Q: The target is chalcone--flavanone isomerase B from Petunia hybrida: MSPSVSVTKVQVENYVFPPTVKPPASTKTLFLGGAGHRGLDVEGKFVKFTVIGVYLEESAVQFLAPKWKGKSAEELIHSVDFFRDIVTGPFEKFTRVRFILPLTGKQFSEKVAENCVAHWKATGTYSDAGSRAIEKFLNVVKSETFLPGASILFTQSPLGSLTISFTKDDSISEAGNAVIENKQFSEAVLETIIGEHGVSPAAKCSIAARMSELFKNSLF

The starting minibinder is: GYRLEALSEERLDDGTLRSRYRLINEDTGETSEHTVDLDGGNMELAIVLMFERVDADDTLTAKEKEDYYKVFMVLQNQYRDKMFP

In silico complex, binder last:
Amino acid sequence: MSPSVSVTKVQVENYVFPPTVKPPASTKTLFLGGAGHRGLDVEGKFVKFTVIGVYLEESAVQFLAPKWKGKSAEELIHSVDFFRDIVTGPFEKFTRVRFILPLTGKQFSEKVAENCVAHWKATGTYSDAGSRAIEKFLNVVKSETFLPGASILFTQSPLGSLTISFTKDDSISEAGNAVIENKQFSEAVLETIIGEHGVSPAAKCSIAARMSELFKNSLF
Amino acid sequence: GYRLEALSEERLDDGTLRSRYRLINEDTGETSEHTVDLDGGNMELAIVLMFERVDADDTLTAKEKEDYYKVFMVLQNQYRDKMFP
């Protein structure tokens, strides 16, 4: 943790996201940008499948503040460009997905892949390299079993690599289980969570509120 | 991964569907047998409600809960998935 950024932990359901983490395969300590659930209605009951925490390198504050300082949380929540600047910004990101309901690795990874492809098709950026990155991602994840309390972890280097890690508990001690060298795919994973059609509006709201407060203390 | 083999099925007087399954660990070949009671109606919701009952059941050991979670995971995958967003 840098003395210049101080944030609170967030509890989502029965899971706590600490205010800082050192991601797998990283030398940096990142702060919690925000956290929220992912769910859908099933016959009138809102069912939560996962809880998601998004962590950012401290430099994200100084990078984002010139454009976004002075905007209210409400203005940030409704800005597609704000979240796009997070997704594509030249700083490290780390995303922890914790499972509430059990899911197979096949079920989870195929949905992530589907959402990434949909994003690329909607933006006209579908590519052979992206397709190959997805095939590698599917092969890495498909045999996993995600029971309640398990996590899939995404460490997203600003240089364009994505490190994928798995845990069965609260730990973050593992080196990565796999690395995918594709900037387009690394960005797409986060885009499908907090982007324009992101699967976690709750995480977006959390990020907007918390970043708005952090910008107030920024020199810009 | 894990697979289920159906062993028996019975509809109880109250409408509950009682099924017995063999849970198979495809990596090790280990098996166990489990009884699952699902309320009638929408099967995806029934599986979620059964998960919630098992998760809250303090009479089950951690291992027993874990085995049930695997059964529910495979059942959920076999029925038409609700797209998790």
């Amino acid at each position: 943790m840098s003395p210049s950024v101080s944030v609170t932990k967030v509890q989502v359901e029965n899971y706590v996201f600490p205010p800082t983490v050192k991601p797998p395969a990283s030398t940096k300590t990142l702060f919690l940008g925000g956290a929220g659930h992912r769910g859908l209605d099933v016959e009138g009951k809102f069912v939560k499948f996962t809880v998601i925490g998004v962590y950012l390198e401290e430099s994200a504050v100084q990078f984002l503040a010139p454009k976004w300082k002075g905007k209210s949380a409400e203005e940030l929540i409704h800005s597609v460009d704000f979240f796009r600047d997070i997704v594509t910004g030249p700083f490290e990101k780390f995303t922890r997905v914790r499972f509430i309901l059990p899911l197979t690795g096949k079920q989870f990874s195929e949905k992530v892949a589907e959402n990434c492809v949909a994003h690329w098709k909607a933006t006209g950026t579908y590519s052979d390299a992206g397709s190959r990155a997805i095939e590698k991602f599917l092969n890495v994840v498909k045999s996993e079993t995600f029971l309640p309390g398990a996590s899939i972890l995404f460490t997203q280097s600003p240089l364009g690599s994505l490190t994928i890690s798995f845990t069965k508990d609260d730990s973050i001690s593992e080196a990565g289980n796999a690395v995918i060298e594709n900037k387009q795919f690394s960005e797409a994973v986060l885009e499908t969570i907090i982007g324009e059609h992101g699967v976690s509006p709750a995480a977006k709201c959390s990020i907007a509120a918390r970043m708005s407060e952090l910008f107030k203390n920024s020199l810009f | 991964g894990y697979r289920l083999e159906a062993l028996s099925e019975e509809r109880l007087d109250d409408g509950t569907l009682r099924s017995r399954y063999r849970l198979i660990n495809e990596d090790t070949g280990e098996t166990s047998e489990h009884t699952v009671d699902l309320d009638g109606g929408n099967m995806e919701l029934a599986i979620v409600l059964m998960f919630e009952r098992v998760d809250a059941d303090d009479t089950l050991t951690a291992k027993e809960k874990e085995d049930y979670y695997k059964v529910f995971m495979v059942l959920q995958n076999q029925y038409r998935d609700k797209m998790f967003p």

A: Every structure and outcome here is a model's prediction, with no experimental measurement behind it.

Q: How does the variant with binder mutations E9S, H34D, D39I and F51I bind compared with the starting design?

A: It is predicted to bind far more weakly. In the starting binder, Phe51 on helix 1 rests against the target's Leu101, Pro102 and Pro148, while the other three positions make no lasting contact. The variant has no reliable bound structure. Losing the ring from that nonpolar patch is a plausible cause, though four mutations come together.

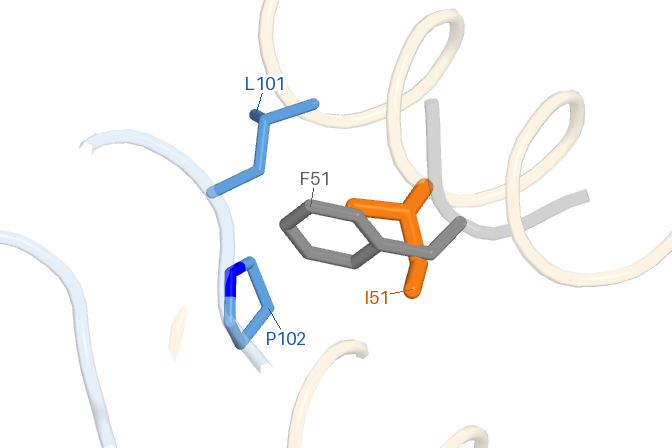
F51I near target Leu101 and Pro102, with the old binder overlaid on the new pose, the old side chain gray, the new one orange and target residues blue. These views use one predicted model apiece and draw its polar contacts as dashes; the description keeps to bonds found in a majority of the models.

Q: Is the variant with Y2L and F51T going to bind worse than the start?

A: Yes, far worse in the prediction, with no dependable placement on the target. The binder's Tyr2, on strand 1, only grazes target Thr145 to begin with. Suspicion falls more on position 51, where a small, polar threonine would cover nonpolar loops poorly.

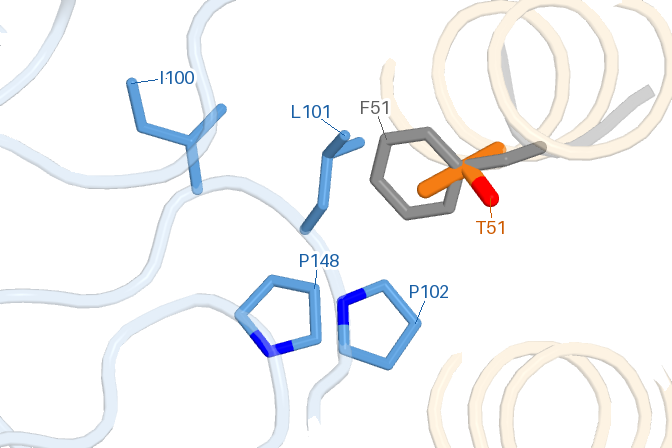
F51T beside target Ile100, Leu101, Pro102 and Pro148.

Q: Does F51L alone raise, lower or preserve binding?

A: It lowers predicted binding sharply and leaves the bound arrangement uncertain. This isolates the binder's Phe51. Leucine is also hydrophobic, so the ring's size and flat shape probably matter against target Leu101, Pro102 and Pro148 in this design.

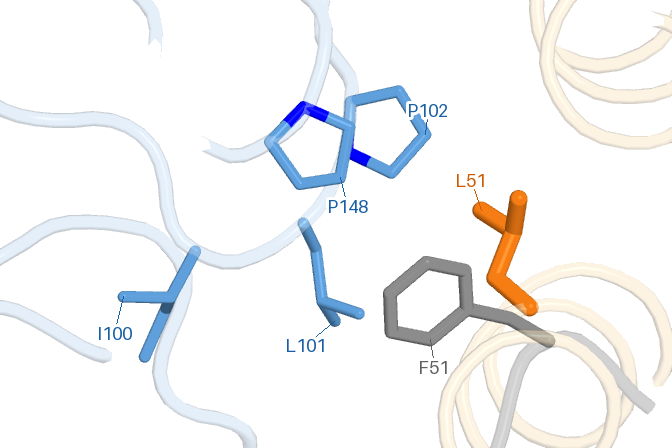
F51L with target Ile100, Leu101, Pro102 and Pro148.

Q: Should I expect D81L with F84T to boost binding?

A: No, expect about the same, so the starting design stays. The binder's loop residue Phe84 lies against target Arg38, Phe49, Leu103, Gln107, Phe108 and Lys111. Threonine keeps the last four and makes backbone-mediated hydrogen bonds with Arg38 and Gln107, which may offset losing the ring. On binder helix 2, Leu81 only brushes the target, where Asp81 has no stable contact.

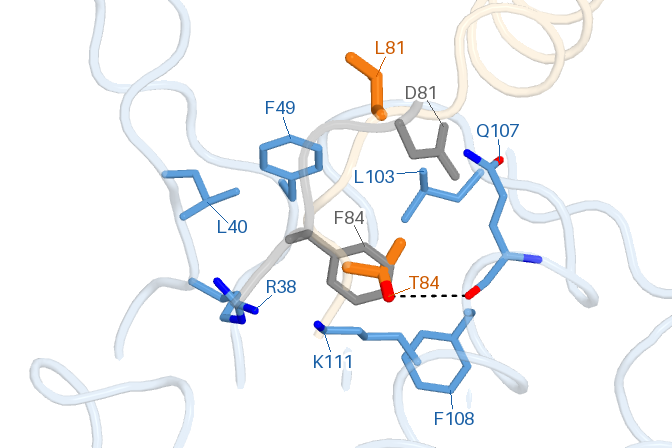
F84T and D81L among target Arg38, Leu40, Phe49, Leu103, Gln107, Phe108 and Lys111.

Q: How does the variant with E44Y and L49I compare with the start in affinity?

A: It is predicted to outperform it, and becomes the best design so far, carrying both mutations forward. On binder helix 1, Glu44 hardly reaches target Val42, whereas Tyr44 settles against target Phe49. The binder's Ile49 gives up leucine's contact with target Lys45. The new aromatic pairing may explain the gain, but neither mutation is seen alone.

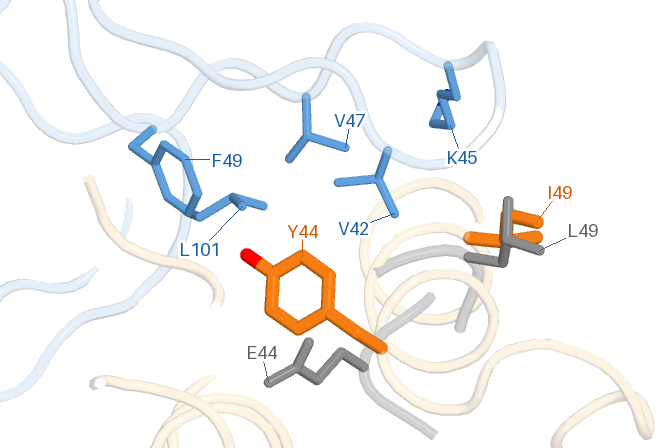
E44Y and L49I near target Val42, Lys45, Val47, Phe49 and Leu101.

Q: What affinity change is expected from adding V48G?

A: A large predicted decrease, with no trustworthy bound structure. The binder's Val48 sits against target Val47, on a strand. Glycine removes that nonpolar side chain and may also loosen helix 1.

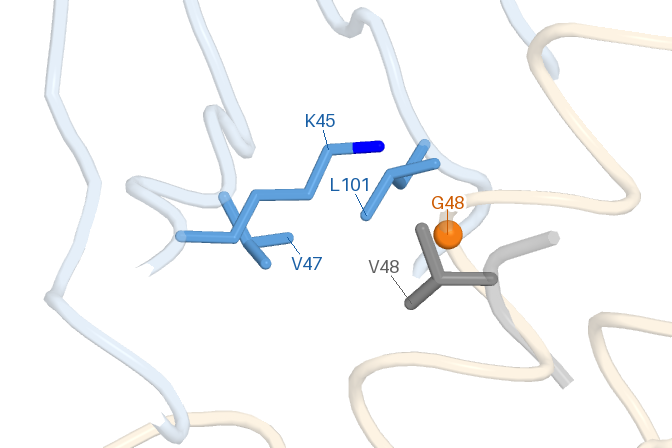
V48G near target Lys45, Val47 and Leu101.

Q: Describe how the variant with F51I and R80K binds compared with the best design so far.

A: Its modelled binding is much weaker. The binder's Ile51 still meets target Leu101 and Pro102 but misses Pro148. On helix 2, the binder's Arg80 touches target Gln107 and forms a salt bridge with Glu110, despite the nearby positive Lys106. Lysine keeps the charge yet holds none of these contacts. Either loss could contribute.

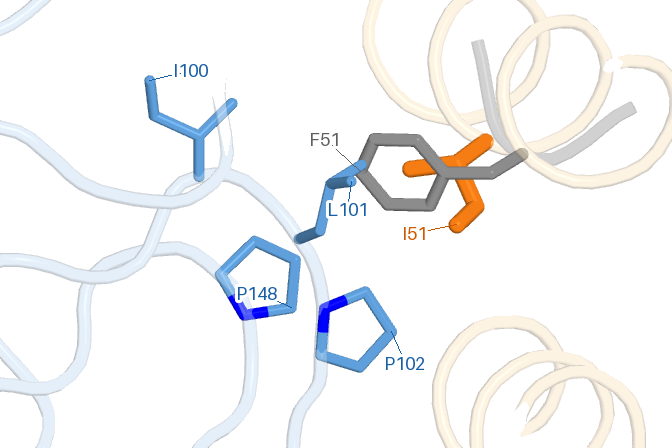
F51I facing target Ile100, Leu101, Pro102 and Pro148.

Q: Will the variant with F51A, E52Q, M73L and R80F bind worse?

A: Yes, it is predicted to be far worse, and cannot be placed reliably. The binder loses the Phe51 ring and the charges that pair Glu52 with target Lys45 and Arg80 with target Glu110. It also replaces Met73, which lies along target Pro102, Leu103, Thr104 and Thr145. No single mutation can take the blame.

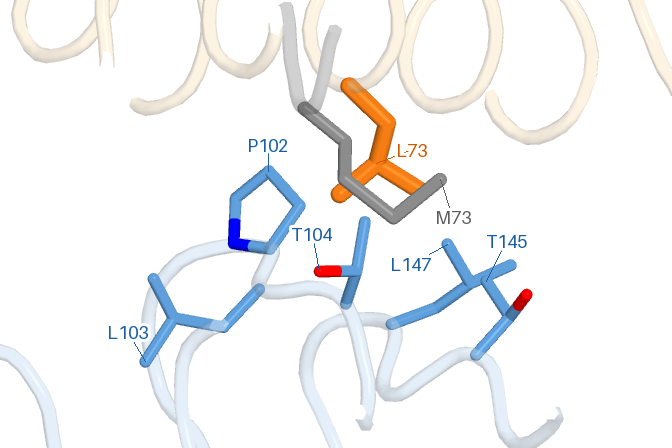
M73L beside target Pro102, Leu103, Thr104, Thr145 and Leu147.

Q: Do Y69L, M73I, M83Y and F84Y together raise, lower or preserve binding?

A: They greatly lower computed binding. Three established binder contacts are altered: Tyr69 on target Pro148, Met73 on the loop around target Pro102, and Phe84 among target Arg38, Phe108 and their neighbors. The binder's Met83 only skims the surface. With no credible structure for the variant, the cause stays open.

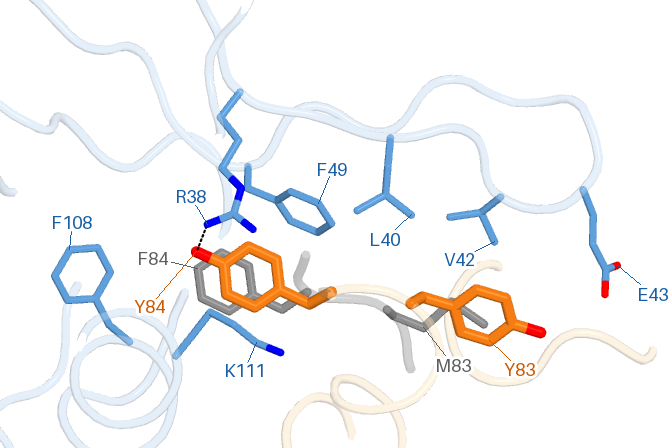
F84Y and M83Y near target Arg38, Leu40, Val42, Glu43, Phe49, Phe108 and Lys111.

Q: Should I expect a boost from Y2H, L45I, N77F and R80N?

A: No, expect a steep decline. The binder's Asn80 cannot keep arginine's salt bridge to target Glu110, and positions 77 and 80 now only graze target Gln107. Binder Ile45 retains leucine's contacts with target Val42 and Lys45, and position 2 has little contact to lose. That suggests the damage lies along helix 2.

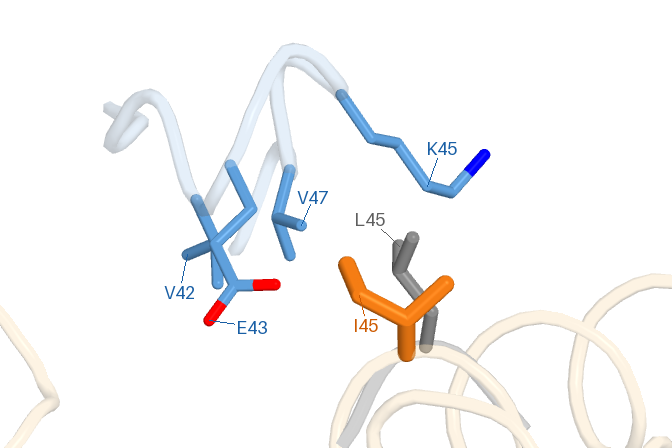
L45I beside target Val42, Glu43, Lys45 and Val47.

Q: How does the variant with K70Y and F72Y compare in affinity with the best design so far?

A: It falls short in the prediction. On binder helix 2, Tyr70 keeps lysine's contact with target Leu147 and adds Thr145. Binder Tyr72 lies against target Leu101 and Pro102, where phenylalanine scarcely reaches Pro102. These additions may be outweighed elsewhere, as binder Leu45 leaves target Val42 and binder Met73 leaves target Leu103.

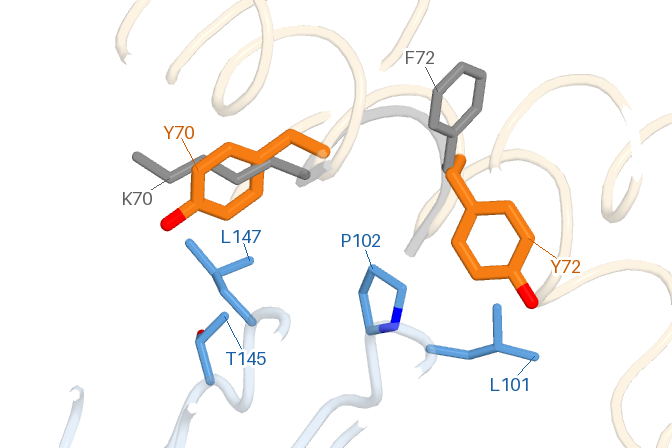
K70Y and F72Y with target Leu101, Pro102, Thr145 and Leu147.

Q: What is the expected affinity change for L45I, K70Y, F72Y and M73L together?

A: A slight predicted increase, so all four join the best design so far. The binder's Tyr70 meets target Leu147, and its Tyr72 again covers Leu101 and Pro102. This time binder Ile45 holds target Val42 and Lys45, while binder Leu73 holds Pro102, Leu103 and Thr104, giving up Thr145. Since the tyrosines alone do worse, L45I, M73L or both seem to help accommodate them.

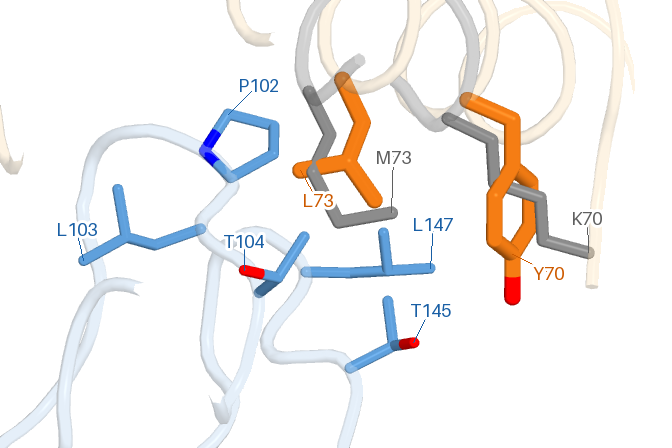
M73L and K70Y along target Pro102, Leu103, Thr104, Thr145 and Leu147.

Q: How does the N42E variant bind compared with that design?

A: It is predicted to bind about as well, and is not carried forward. The binder's loop residue Asn42 hydrogen-bonds to target Glu43, whereas glutamate makes no persistent contact. Binder Tyr44 picks up a hydrogen bond to Glu43, which may compensate.

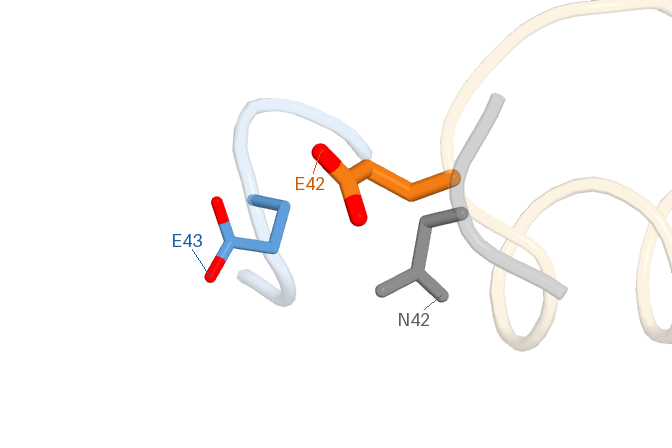
N42E near target Glu43.

Q: Is the variant with E9S, I45L, Y70R and V71A going to bind worse?

A: Yes, much worse by the prediction. Binder Arg70 only brushes target Thr145 and Leu147, where tyrosine rests on Leu147. The binder shifts, and its Phe51 loses target Leu101 and Pro148, a likely cost. Binder position 45 keeps its partners, and positions 9 and 71 have no regular contact before or after. Which mutation drives the shift is unclear.

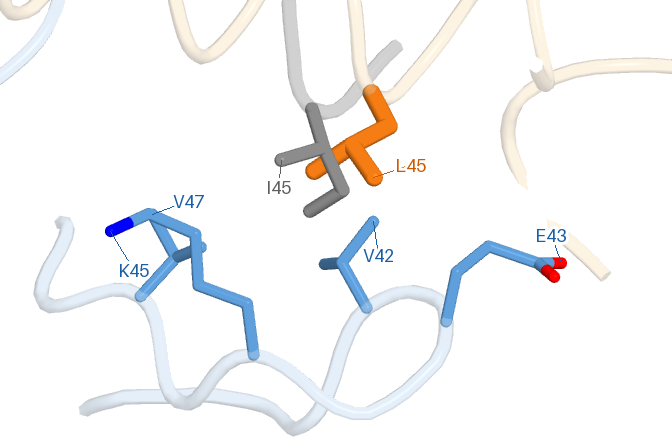
I45L near target Val42, Glu43, Lys45 and Val47.

Q: Does I49E raise, lower or preserve binding?

A: It raises predicted binding and is kept in the best design so far. The binder's Ile49 hardly touches target Lys45, but glutamate forms a salt bridge with it, alongside the one from binder Glu52. This single mutation earns the credit, probably by placing a second negative charge beside the lysine.

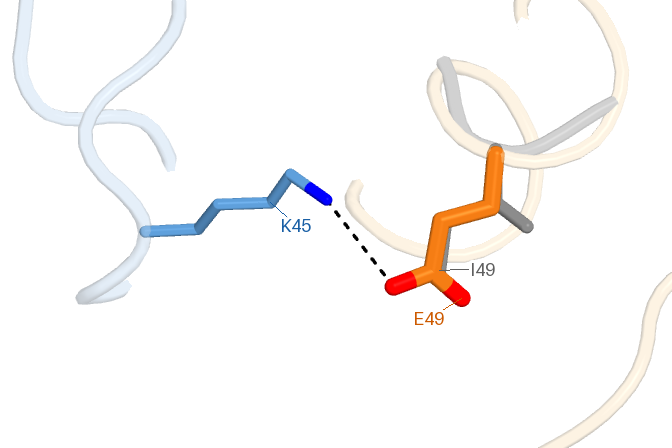
I49E beside target Lys45.

Q: Should I expect A6T, Y44P, F51V and E52Q to boost binding?

A: No, expect little change, and none is kept. Binder Val51 holds target Leu101 and Pro102 but loses Pro148, and binder Gln52 gives up the salt bridge to target Lys45. Binder Pro44 touches target Glu43 as tyrosine does, and position 6 stays out of contact. New packing, including binder Val48 on target Leu101, may compensate, but the contacts do not fully explain this tolerance.

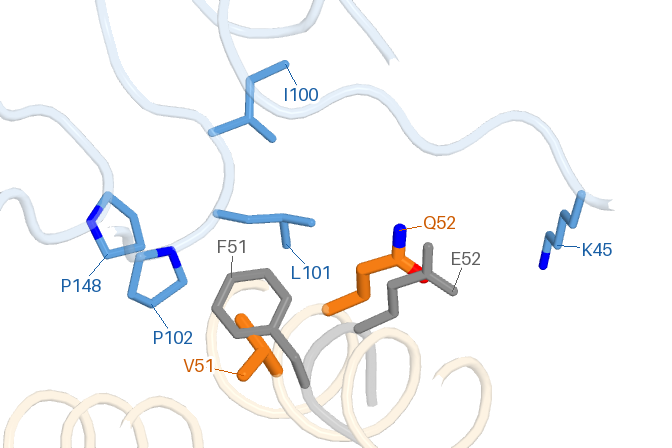
F51V and E52Q with target Lys45, Ile100, Leu101, Pro102 and Pro148.

Q: How does the variant with F51V and N77T compare with the best design so far?

A: Its computed affinity falls short. Binder Val51 again misses target Pro148, while binder Thr77 only skims Thr104 and Gln107, where asparagine sits against Gln107. Because the previous variant tolerates valine, position 77 may matter here, though the accompanying mutations differ.

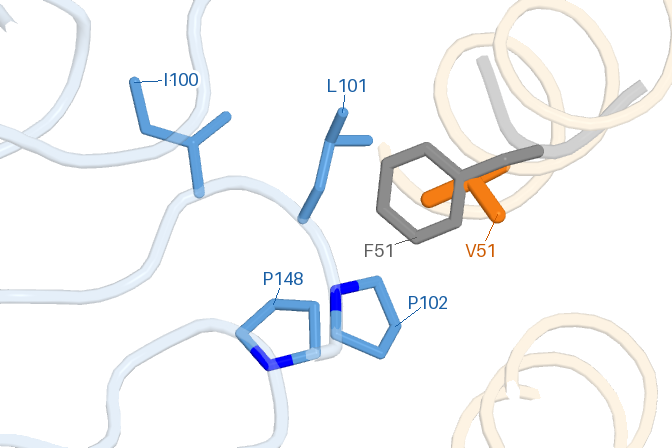
F51V near target Ile100, Leu101, Pro102 and Pro148.

Q: What affinity change is expected for Q76N with N77S?

A: A decrease is predicted. Both binder side chains on helix 2 get shorter. Asn76 preserves glutamine's hydrogen bond to target Gln107, but Ser77 barely reaches that residue. Looser packing there is a reasonable explanation, although contacts around target Glu43 are also lost.

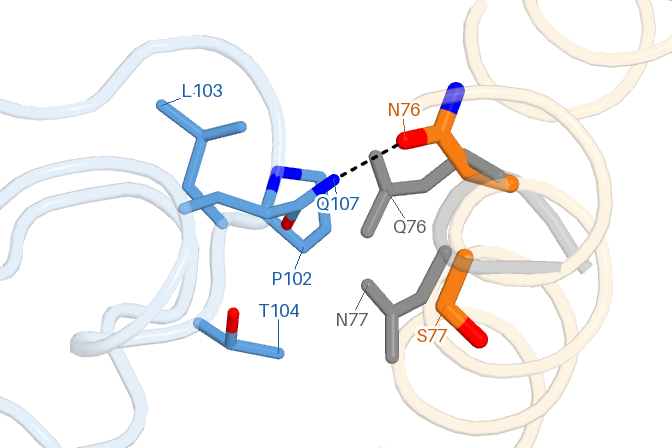
Q76N and N77S beside target Pro102, Leu103, Thr104 and Gln107.

Q: Which design is best overall?

A: The one carrying E44Y, L45I, L49E, K70Y, F72Y and M73L relative to the start. It is predicted to bind far better than the starting design, with a confidently modelled interface.

Its sequence is: GYRLEALSEERLDDGTLRSRYRLINEDTGETSEHTVDLDGGNMYIAIVEMFERVDADDTLTAKEKEDYYYVYLVLQNQYRDKMFP

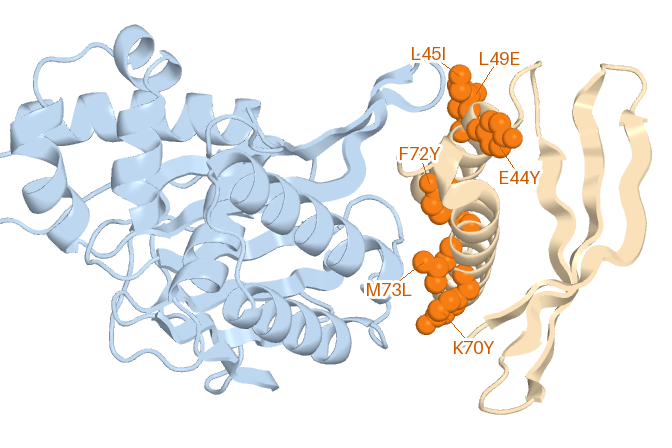
The whole final complex, with the target pale blue, the binder pale orange and side chains that differ from the start as orange spheres.

Q: What does this target want from a binder?

A: The predictions favor nonpolar cover over the target loops bearing Leu101, Pro102, Leu103, Leu147 and Pro148. The binder supplies it with Phe51, Tyr69, Tyr70, Tyr72 and Leu73, although the two added tyrosines help only in the combination with Ile45 and Leu73. Binder Val48 covers target Val47, and Phe84 fills the site around target Arg38 and Lys111, where threonine also serves in one variant. Binder Tyr44 arrives with a gain but appears replaceable.

Around that core, they favor matched polar partners: binder Glu49 and Glu52 for target Lys45, binder Arg80 for target Glu110, and binder Gln76 and Asn77 for target Gln107.

They argue against glycine at binder position 48 and against shrinking Phe51, which is tolerated in just one combination. Every variant replacing Asn77 or Arg80 also fares worse, though always alongside other mutations.